Engineer: The target is the MPT63-like domain-containing protein from Mycobacteriaceae, or possibly one domain of it: MKSRHIGGLTAALLSAGMSLGAGLAAADPGDYTVLLIDPNVVTDSLAYTAGPPTLNPGGQPGAMTVYTHRDGRTITDTVWVLADPGAAAGAISSAQAATPVTNSKSVSVPVGTNGQLITGMSPDGTRSLSVLYFTEGNAASALEFSGPAGDPVPADLVTEFGQQQDALIKSQLGT

The starting design is this minibinder: SERERLLNKLEKLIWMLKNALRELRESIEDGDDSDDGKRIRAAIKKEIAKAIIKIIIVIAQLEQQ

Predicted structure:
């Protein structure tokens, strides 16, 4: 089961989602794995392997998976589909507040609605973390990039991932 | 500005190239002669070639700024 490791961001998002999910219906509106980007398309490579997807992470409609690069870097892609744009914004605000990074910096990025990139270090100081948050209509999206300390993914590449994730959400949900 | 956008793109491409070169070196040093090892090195070489081509294009675009 350790190969299905949920990163620190995903664990924080699941906790926040459980709080938000207390009043939500348990209906399964479909397989939202189609909303998860393919990092191999974004990077024009074959470097990434997808882990098994998690349906409805934190008990809310959506999907999550961890992509692992041949060099050990990971991308955790989480998308939720909520009742309305306000609910999506609330989920992202909660996730941002729970982002488990130290020495963090935050900047706005041109991705979706209110795209924010938080960069810093894992709590144990061994990893660089970059987490991109945004909404698109009813969807809330988080992309966590984890890699070697001192060698973070460049912000331009993170932004490119976010823009393609946003485009996929628009295409699949009709926004 | 467009110049700043192109410089950021160049930095990203150089980062990707550097990491692909490291991967290739490590793969060669591991010496895995199986079909999987050969396939991985071929994929990394393609990634390197694509990054170099994109870098050349960005440099040409910067020259026009």
């Amino acid at each position: 089961m350790k190969s299905r490791h949920i990163g620190g961001l995903t664990a924080a998002l699941l906790s926040a989602g459980m709080s938000l999910g207390a009043g939500l219906a348990a209906a399964d509106p479909g397989d939202y794995t189609v909303l998860l980007i393919d990092p191999n398309v974004v990077t024009d490579s074959l470097a990434y392997t997808a882990g098994p997807p998690t349906l409805n992470p934190g008990g809310q409609p959506g999907a999550m998976t961890v992509y692992t690069h041949r060099d050990g870097r990971t991308i955790t892609d989480t998308v939720w589909v909520l009742a309305d744009p306000g609910a999506a914004a609330g989920a992202i605000s909660s996730a941002q507040a729970a982002t488990p990074v130290t020495n963090s910096k935050s900047v706005s990025v041109p991705v979706g609605t209110n795209g924010q990139l938080i960069t810093g270090m894992s709590p144990d100081g061994t990893r660089s973390l970059s987490v991109l948050y945004f909404t698109e209509g009813n969807a809330a999206s988080a992309l966590e990039f984890s890699g070697p300390a001192g060698d973070p993914v460049p912000a331009d590449l993170v932004t490119e991932f976010g823009q393609q994730q946003d485009a996929l959400i628009k295409s699949q949900l009709g926004t | 500005s467009e110049r700043e956008r192109l410089l950021n793109k160049l930095e990203k491409l150089i980062w990707m190239l550097k990491n692909a070169l490291r991967e290739l070196r490590e793969s060669i040093e591991d010496g895995d002669d199986s079909d999987d090892g050969k396939r991985i090195r071929a994929a990394i070489k393609k990634e390197i070639a694509k990054a170099i081509i994109k870098i050349i294009i960005v440099i040409a675009q910067l020259e026009q700024q």

All structures and effects on binding here are computed, not measured.

After I44L, is the binder predicted to bind the target more or less avidly?

Analyst: Apparently neither; predicted binding looks unchanged. On the binder's second helix, leucine rests against target R70 just as the similarly sized isoleucine does. Binder E23 loses its hydrogen bond to target H69 at no evident cost. The starting design remains the parent, the best design so far.

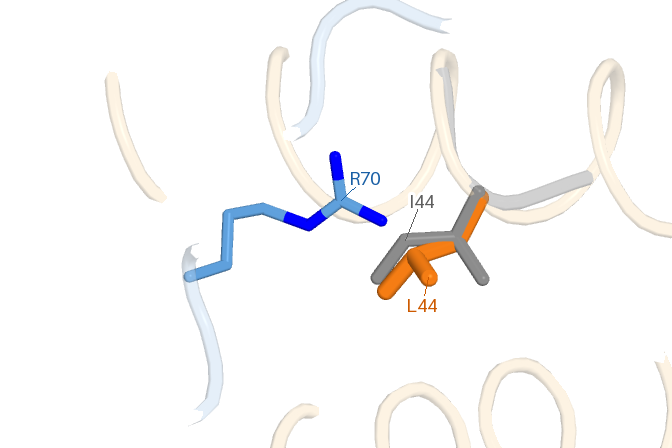
Close-up of I44L beside target R70, with the old side chain gray, the new one orange and target residues blue. Throughout, dashed lines are the polar contacts of just the one model drawn; the text counts only contacts that most of the models share.

Engineer: Say what R22M+E23D+E47T+K50M does to the modelled interaction.

Analyst: It loosens it severely, leaving no reliable docking arrangement. In the parent, binder E23 and E47 form salt bridges with target R70, and binder K50 with target D44, while binder R22 has no lasting contact. Shortening one acid and removing the other partners probably undoes this charge pairing, though no single change can be blamed.

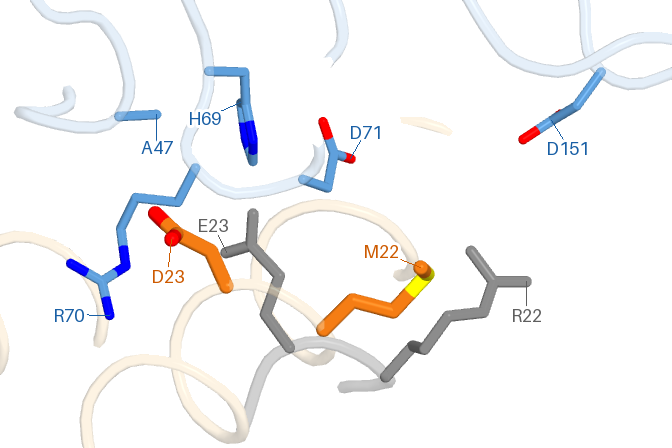
Close-up of E23D and R22M with target A47, H69, R70, D71 and D151.

Engineer: What happens to predicted affinity when N19Y is introduced?

Analyst: Predicted affinity falls. On the first helix, asparagine only grazes target R73 and D151, whereas tyrosine lies against both, reaches target P148 and hydrogen-bonds to D151. However, binder E23 loses contact with target H69 and D71, and binder E47 loses its hydrogen bond to the backbone of target L46. The bulky ring may gain its contacts by disturbing the fit elsewhere.

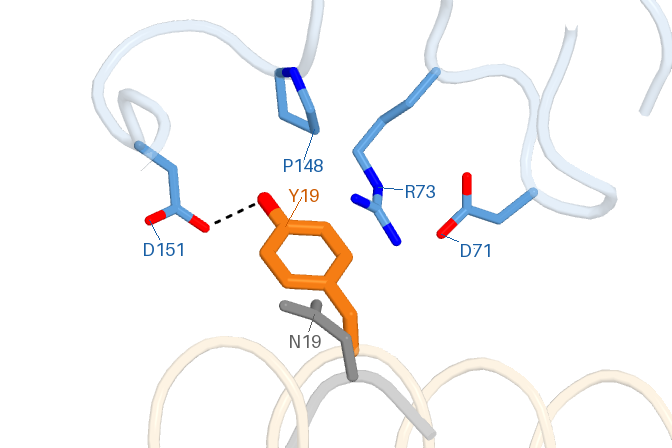
Close-up of N19Y with target D71, R73, P148 and D151.

Engineer: Is I44W something I'd regret ordering, binding-wise?

Analyst: Probably; predicted binding gets much worse, and the complex has no dependable pose. Isoleucine and leucine both fit against target R70, so the likely problem is that tryptophan is too large for the space.

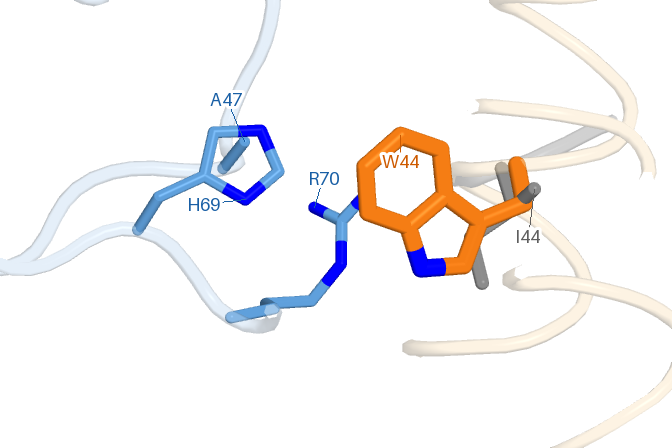
Close-up of I44W, laid onto the parent's pose, with target A47, H69 and R70.

Engineer: Predict the direction in which K50N shifts affinity.

Analyst: Neither direction; predicted affinity is about the same. Lysine on the second helix leans against target D44 and forms a salt bridge, while the shorter, neutral asparagine hardly reaches it. That bridge seems dispensable, perhaps because binder K54 also pairs with target D44. The parent stays.

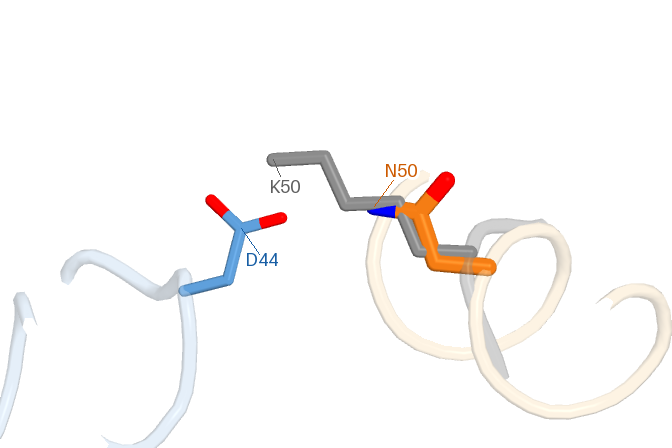
Close-up of K50N with target D44.

Engineer: Does R22L+E23R make the modelled binder bind more or less avidly?

Analyst: Far less avidly, it seems, with no convincing placement on the target. Binder R22 has no stable contact to lose, but binder E23 pairs with target R70, and arginine would set positive against positive. That repulsion is plausible, although the two changes aren't separated.

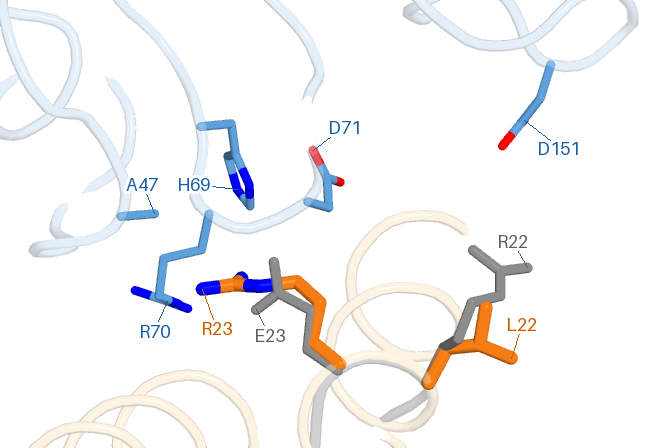
Close-up of E23R and R22L, laid onto the parent's pose, with target A47, H69, R70, D71 and D151.

Engineer: Say what E23S+K54E does to the predicted interaction.

Analyst: It loosens the modelled interaction. Binder S23 still touches target R70, but without glutamate's salt bridge or its hydrogen bond to target H69. Binder E54 gives up lysine's bridge to target D44, as expected of an acid facing an acid. Binder M16 also leaves target T43. Either lost charge pair could contribute.

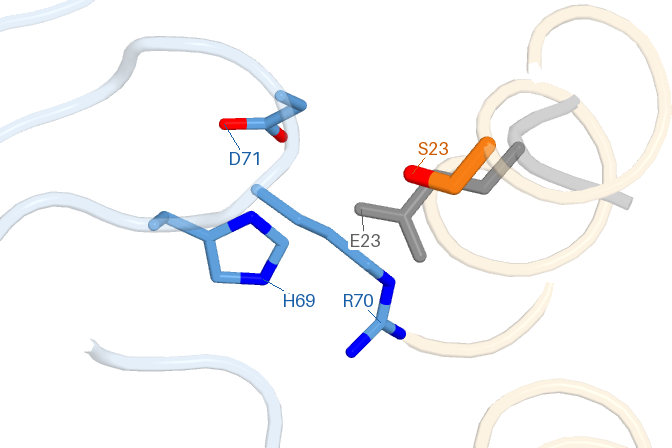
Close-up of E23S with target H69, R70 and D71.

Engineer: What happens to computed affinity with E47Q?

Analyst: Computed affinity falls sharply. Binder E47 sits against target S45, accepts a hydrogen bond from the target's L46 backbone and pairs with target R70. Glutamine, nearly the same shape but neutral, merely brushes target T43, D44 and S45. Binder K54 loses its bridge to target D44 too. Since this is a lone change, it suggests that the negative charge anchors the second helix against this loop.

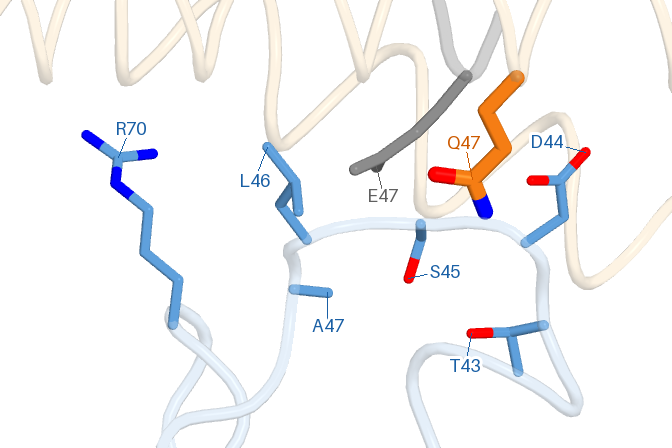
Close-up of E47Q with target T43, D44, S45, L46, A47 and R70.

Engineer: Would I regret ordering M16V+I44V?

Analyst: Probably; predicted binding is far worse. Binder V16 no longer reaches target T43 as methionine does, and binder V44 only skims target R70, which binder I40 now contacts. Binder E23 and E47 also lose their hydrogen bonds to the target. Valine may be too short at either position or both.

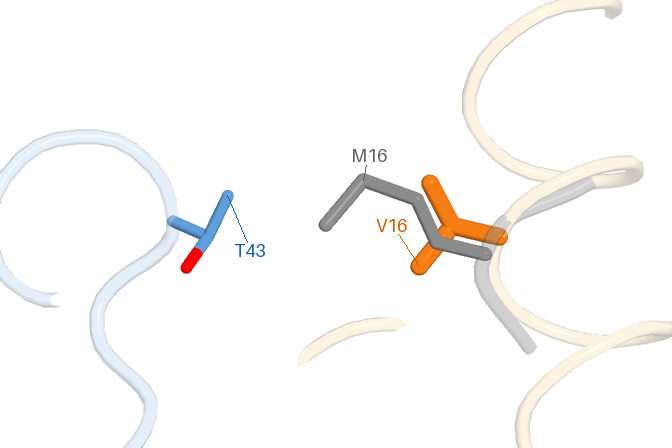
Close-up of M16V with target T43.

Engineer: Predict which way K12R+E23A+E47D+K54R shifts affinity.

Analyst: Downward; affinity likely drops. Binder R12 keeps lysine's salt bridge to target D156 but not the one to E160. Binder D47 preserves glutamate's bonds to target L46 and R70, and binder R54 still pairs with target D44. Binder A23 scarcely meets target R70, making that lost salt bridge a suspect, though the changes come together.

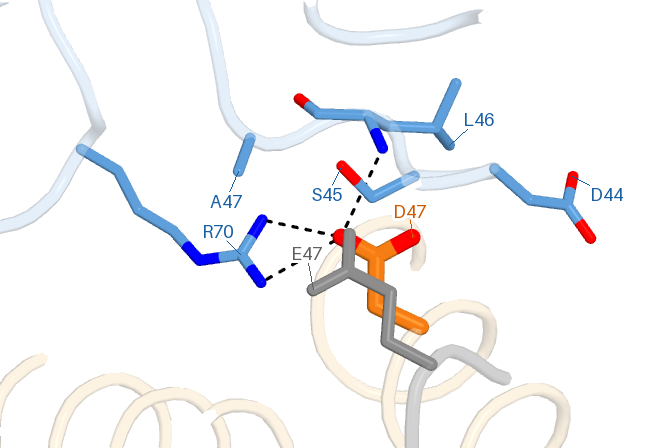
Close-up of E47D with target D44, S45, L46, A47 and R70.

Engineer: After K12W+K50I, is predicted binding more or less avid?

Analyst: More avid, it seems, and this variant becomes the parent. On the first helix, W12 gives up lysine's salt bridges to target D156 and E160 and spreads over target P154, D156 and L157. Binder I50 loses its bridge to target D44. Binder N8 gains a hydrogen bond to target D156, and binder K54 settles against target D44. Covering proline and leucine with an aromatic ring may be worth more than exposed charge pairs, but neither change is tested alone.

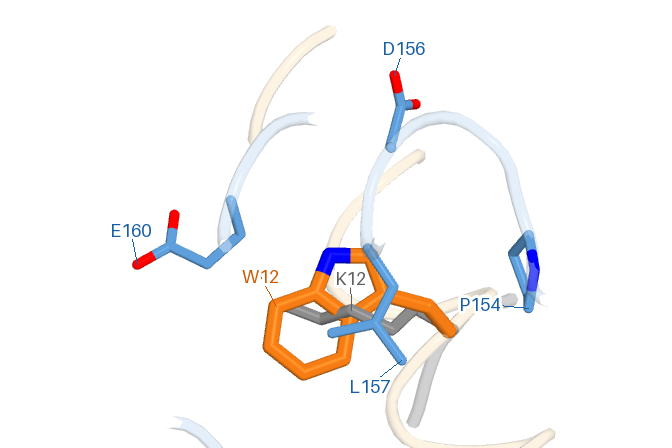
Close-up of K12W with target P154, D156, L157 and E160.

Engineer: Say what I44N+E47D does to the modelled interaction.

Analyst: It loosens it greatly in the prediction. Binder I44 only lightly touches target R70 in this parent, while asparagine contacts it and adds a hydrogen bond. Binder D47 retains glutamate's contacts with target S45, L46 and R70. The contacts don't explain the drop, and the parent stays.

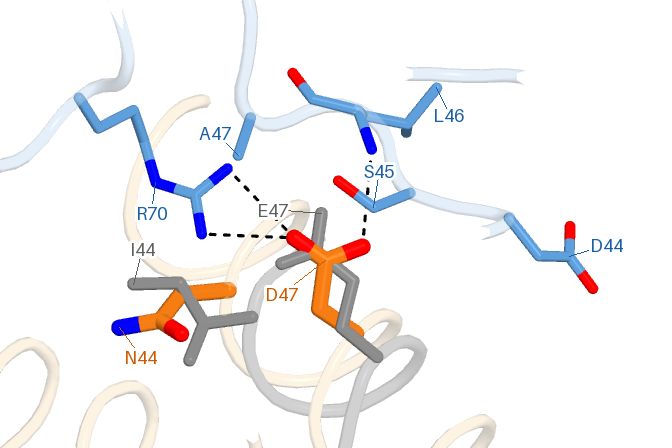
Close-up of E47D and I44N with target D44, S45, L46, A47 and R70.

Engineer: What happens to predicted affinity when E11H is introduced?

Analyst: Predicted affinity falls steeply. Binder E11 has no persistent contact, whereas histidine hydrogen-bonds to target D156 and touches L157. But the binder shifts on the target: its N8 moves from target D156 to E160, its K9 pairs with target D44, and its W12 leaves target P154. The new arrangement apparently costs more than histidine adds, so the change isn't kept.

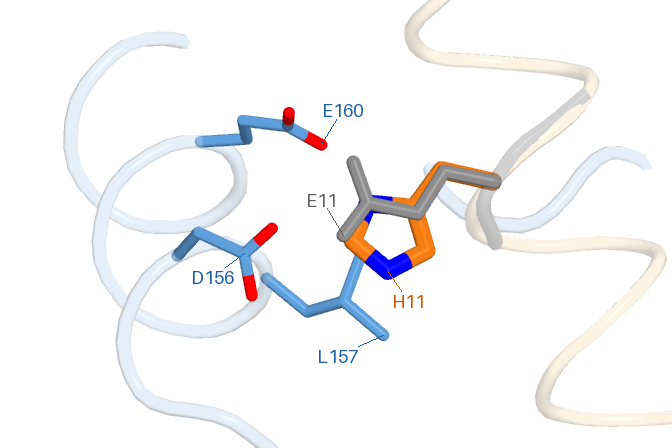
Close-up of E11H, with the parent laid onto the new pose, showing target D156, L157 and E160.

Engineer: Is I14Q+M16L+A43Q+I50K something I'd regret ordering?

Analyst: No, it improves predicted binding and becomes the parent. Binder Q43 reaches target L46, where alanine has no steady contact, and the restored binder K50 pairs with target D44 again. Binder L16 keeps methionine's contact with target L157 but not T43, and binder position 14 stays off the interface. Binder K18 gains a bridge to target D151, while binder N8 loses its hydrogen bond and binder E11 now lies near the like-charged target D156. A better seated second helix may explain the gain, but credit can't be divided.

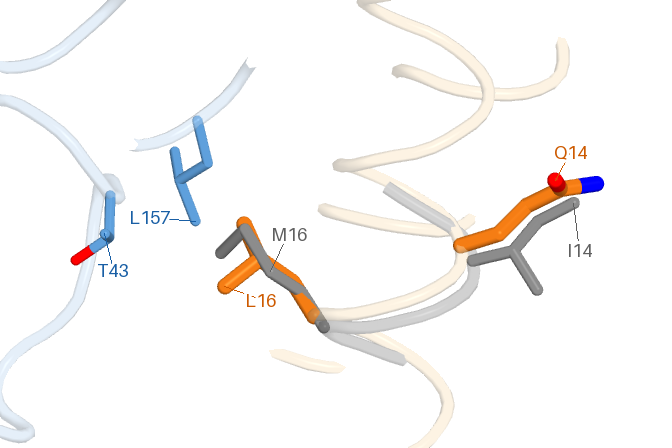
Close-up of M16L and I14Q with target T43 and L157.

Engineer: Predict the direction in which Q43E+K54Y shifts affinity.

Analyst: Neither direction; affinity is likely unchanged. Binder E43 stays against target L46 and adds a salt bridge to target R70. Binder Y54 replaces lysine's bridge to target D44 with a hydrogen bond, and binder E47 loses its hydrogen bond to the target backbone. Gains and losses may cancel, and the parent stays.

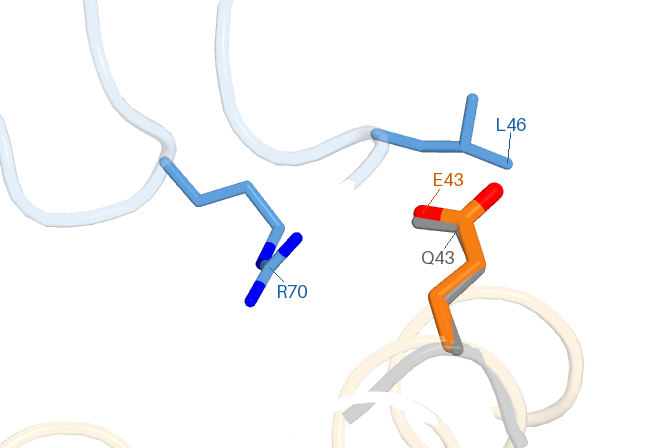
Close-up of Q43E with target L46 and R70.

Engineer: After E11H on this parent, does the modelled binder bind more or less avidly?

Analyst: More avidly, it seems, and the change is kept. Histidine replaces an acid close to target D156, hydrogen-bonds to that aspartate and rests on target P154. Binder W12 leaves that proline, and binder L16 picks up target T43. Unlike in the earlier parent, histidine relieves a likely repulsion without a shift in pose, which may explain the opposite outcome.

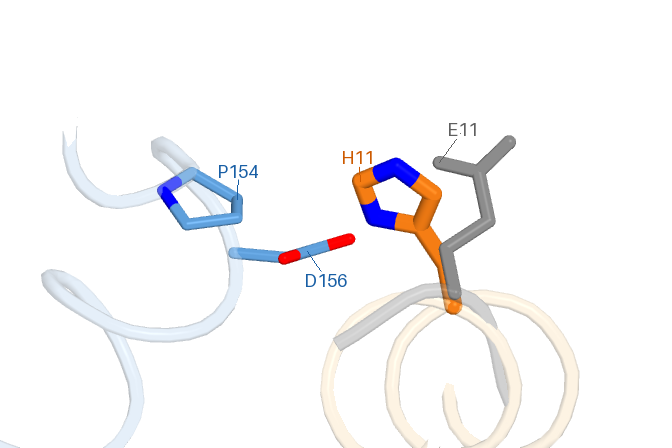
Close-up of E11H with target P154 and D156.

Engineer: Which design is best overall?

Analyst: That variant, which carries E11H+K12W+I14Q+M16L+A43Q relative to the start. It has a confidently modelled interface and is predicted to bind far better: SERERLLNKLHWLQWLLKNALRELRESIEDGDDSDDGKRIRAQIKKEIAKAIIKIIIVIAQLEQQ

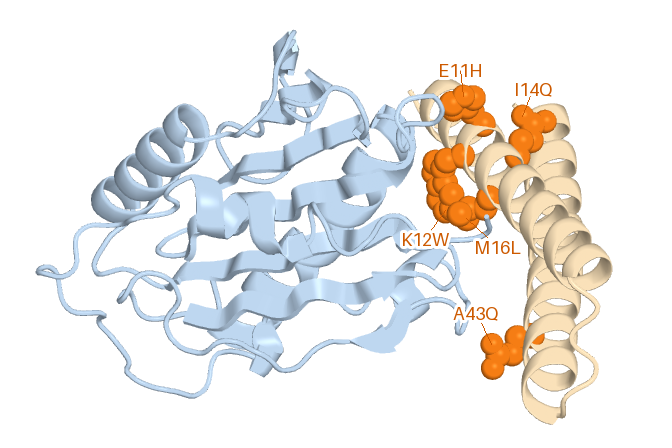
The whole final complex, with the target pale blue, the binder pale orange and side chains that differ from the start as orange spheres.

Engineer: What does this target want from a binder?

Analyst: On the first helix, the predictions favor large hydrophobic side chains over the target's P154 and L157 patch. Binder W12 and L16 contact target L157, while binder W15 spans target R73, V153, P154 and L157 and hydrogen-bonds to D151, though it is never varied. Around them, binder K18 and R22 pair with target D151, and binder H11 bonds to target D156, a benefit that depends on the rest of the sequence.

At target R70, they favor glutamates at binder positions 23 and 47, with the clearest evidence for 47. Nearby, binder position 44 suits isoleucine or leucine, and binder Q43 covers target L46. Binder K50 and K54 complement target D44, although either seems replaceable by a suitable neutral residue.

On the binder, the predictions argue against neutralizing E47, bulky aromatics at 19 or 44 and, less certainly, replacing E23, putting an acid at 54 or shrinking 16 and 44 to valine. They also discourage adding a contact at the expense of those already holding the binder in place.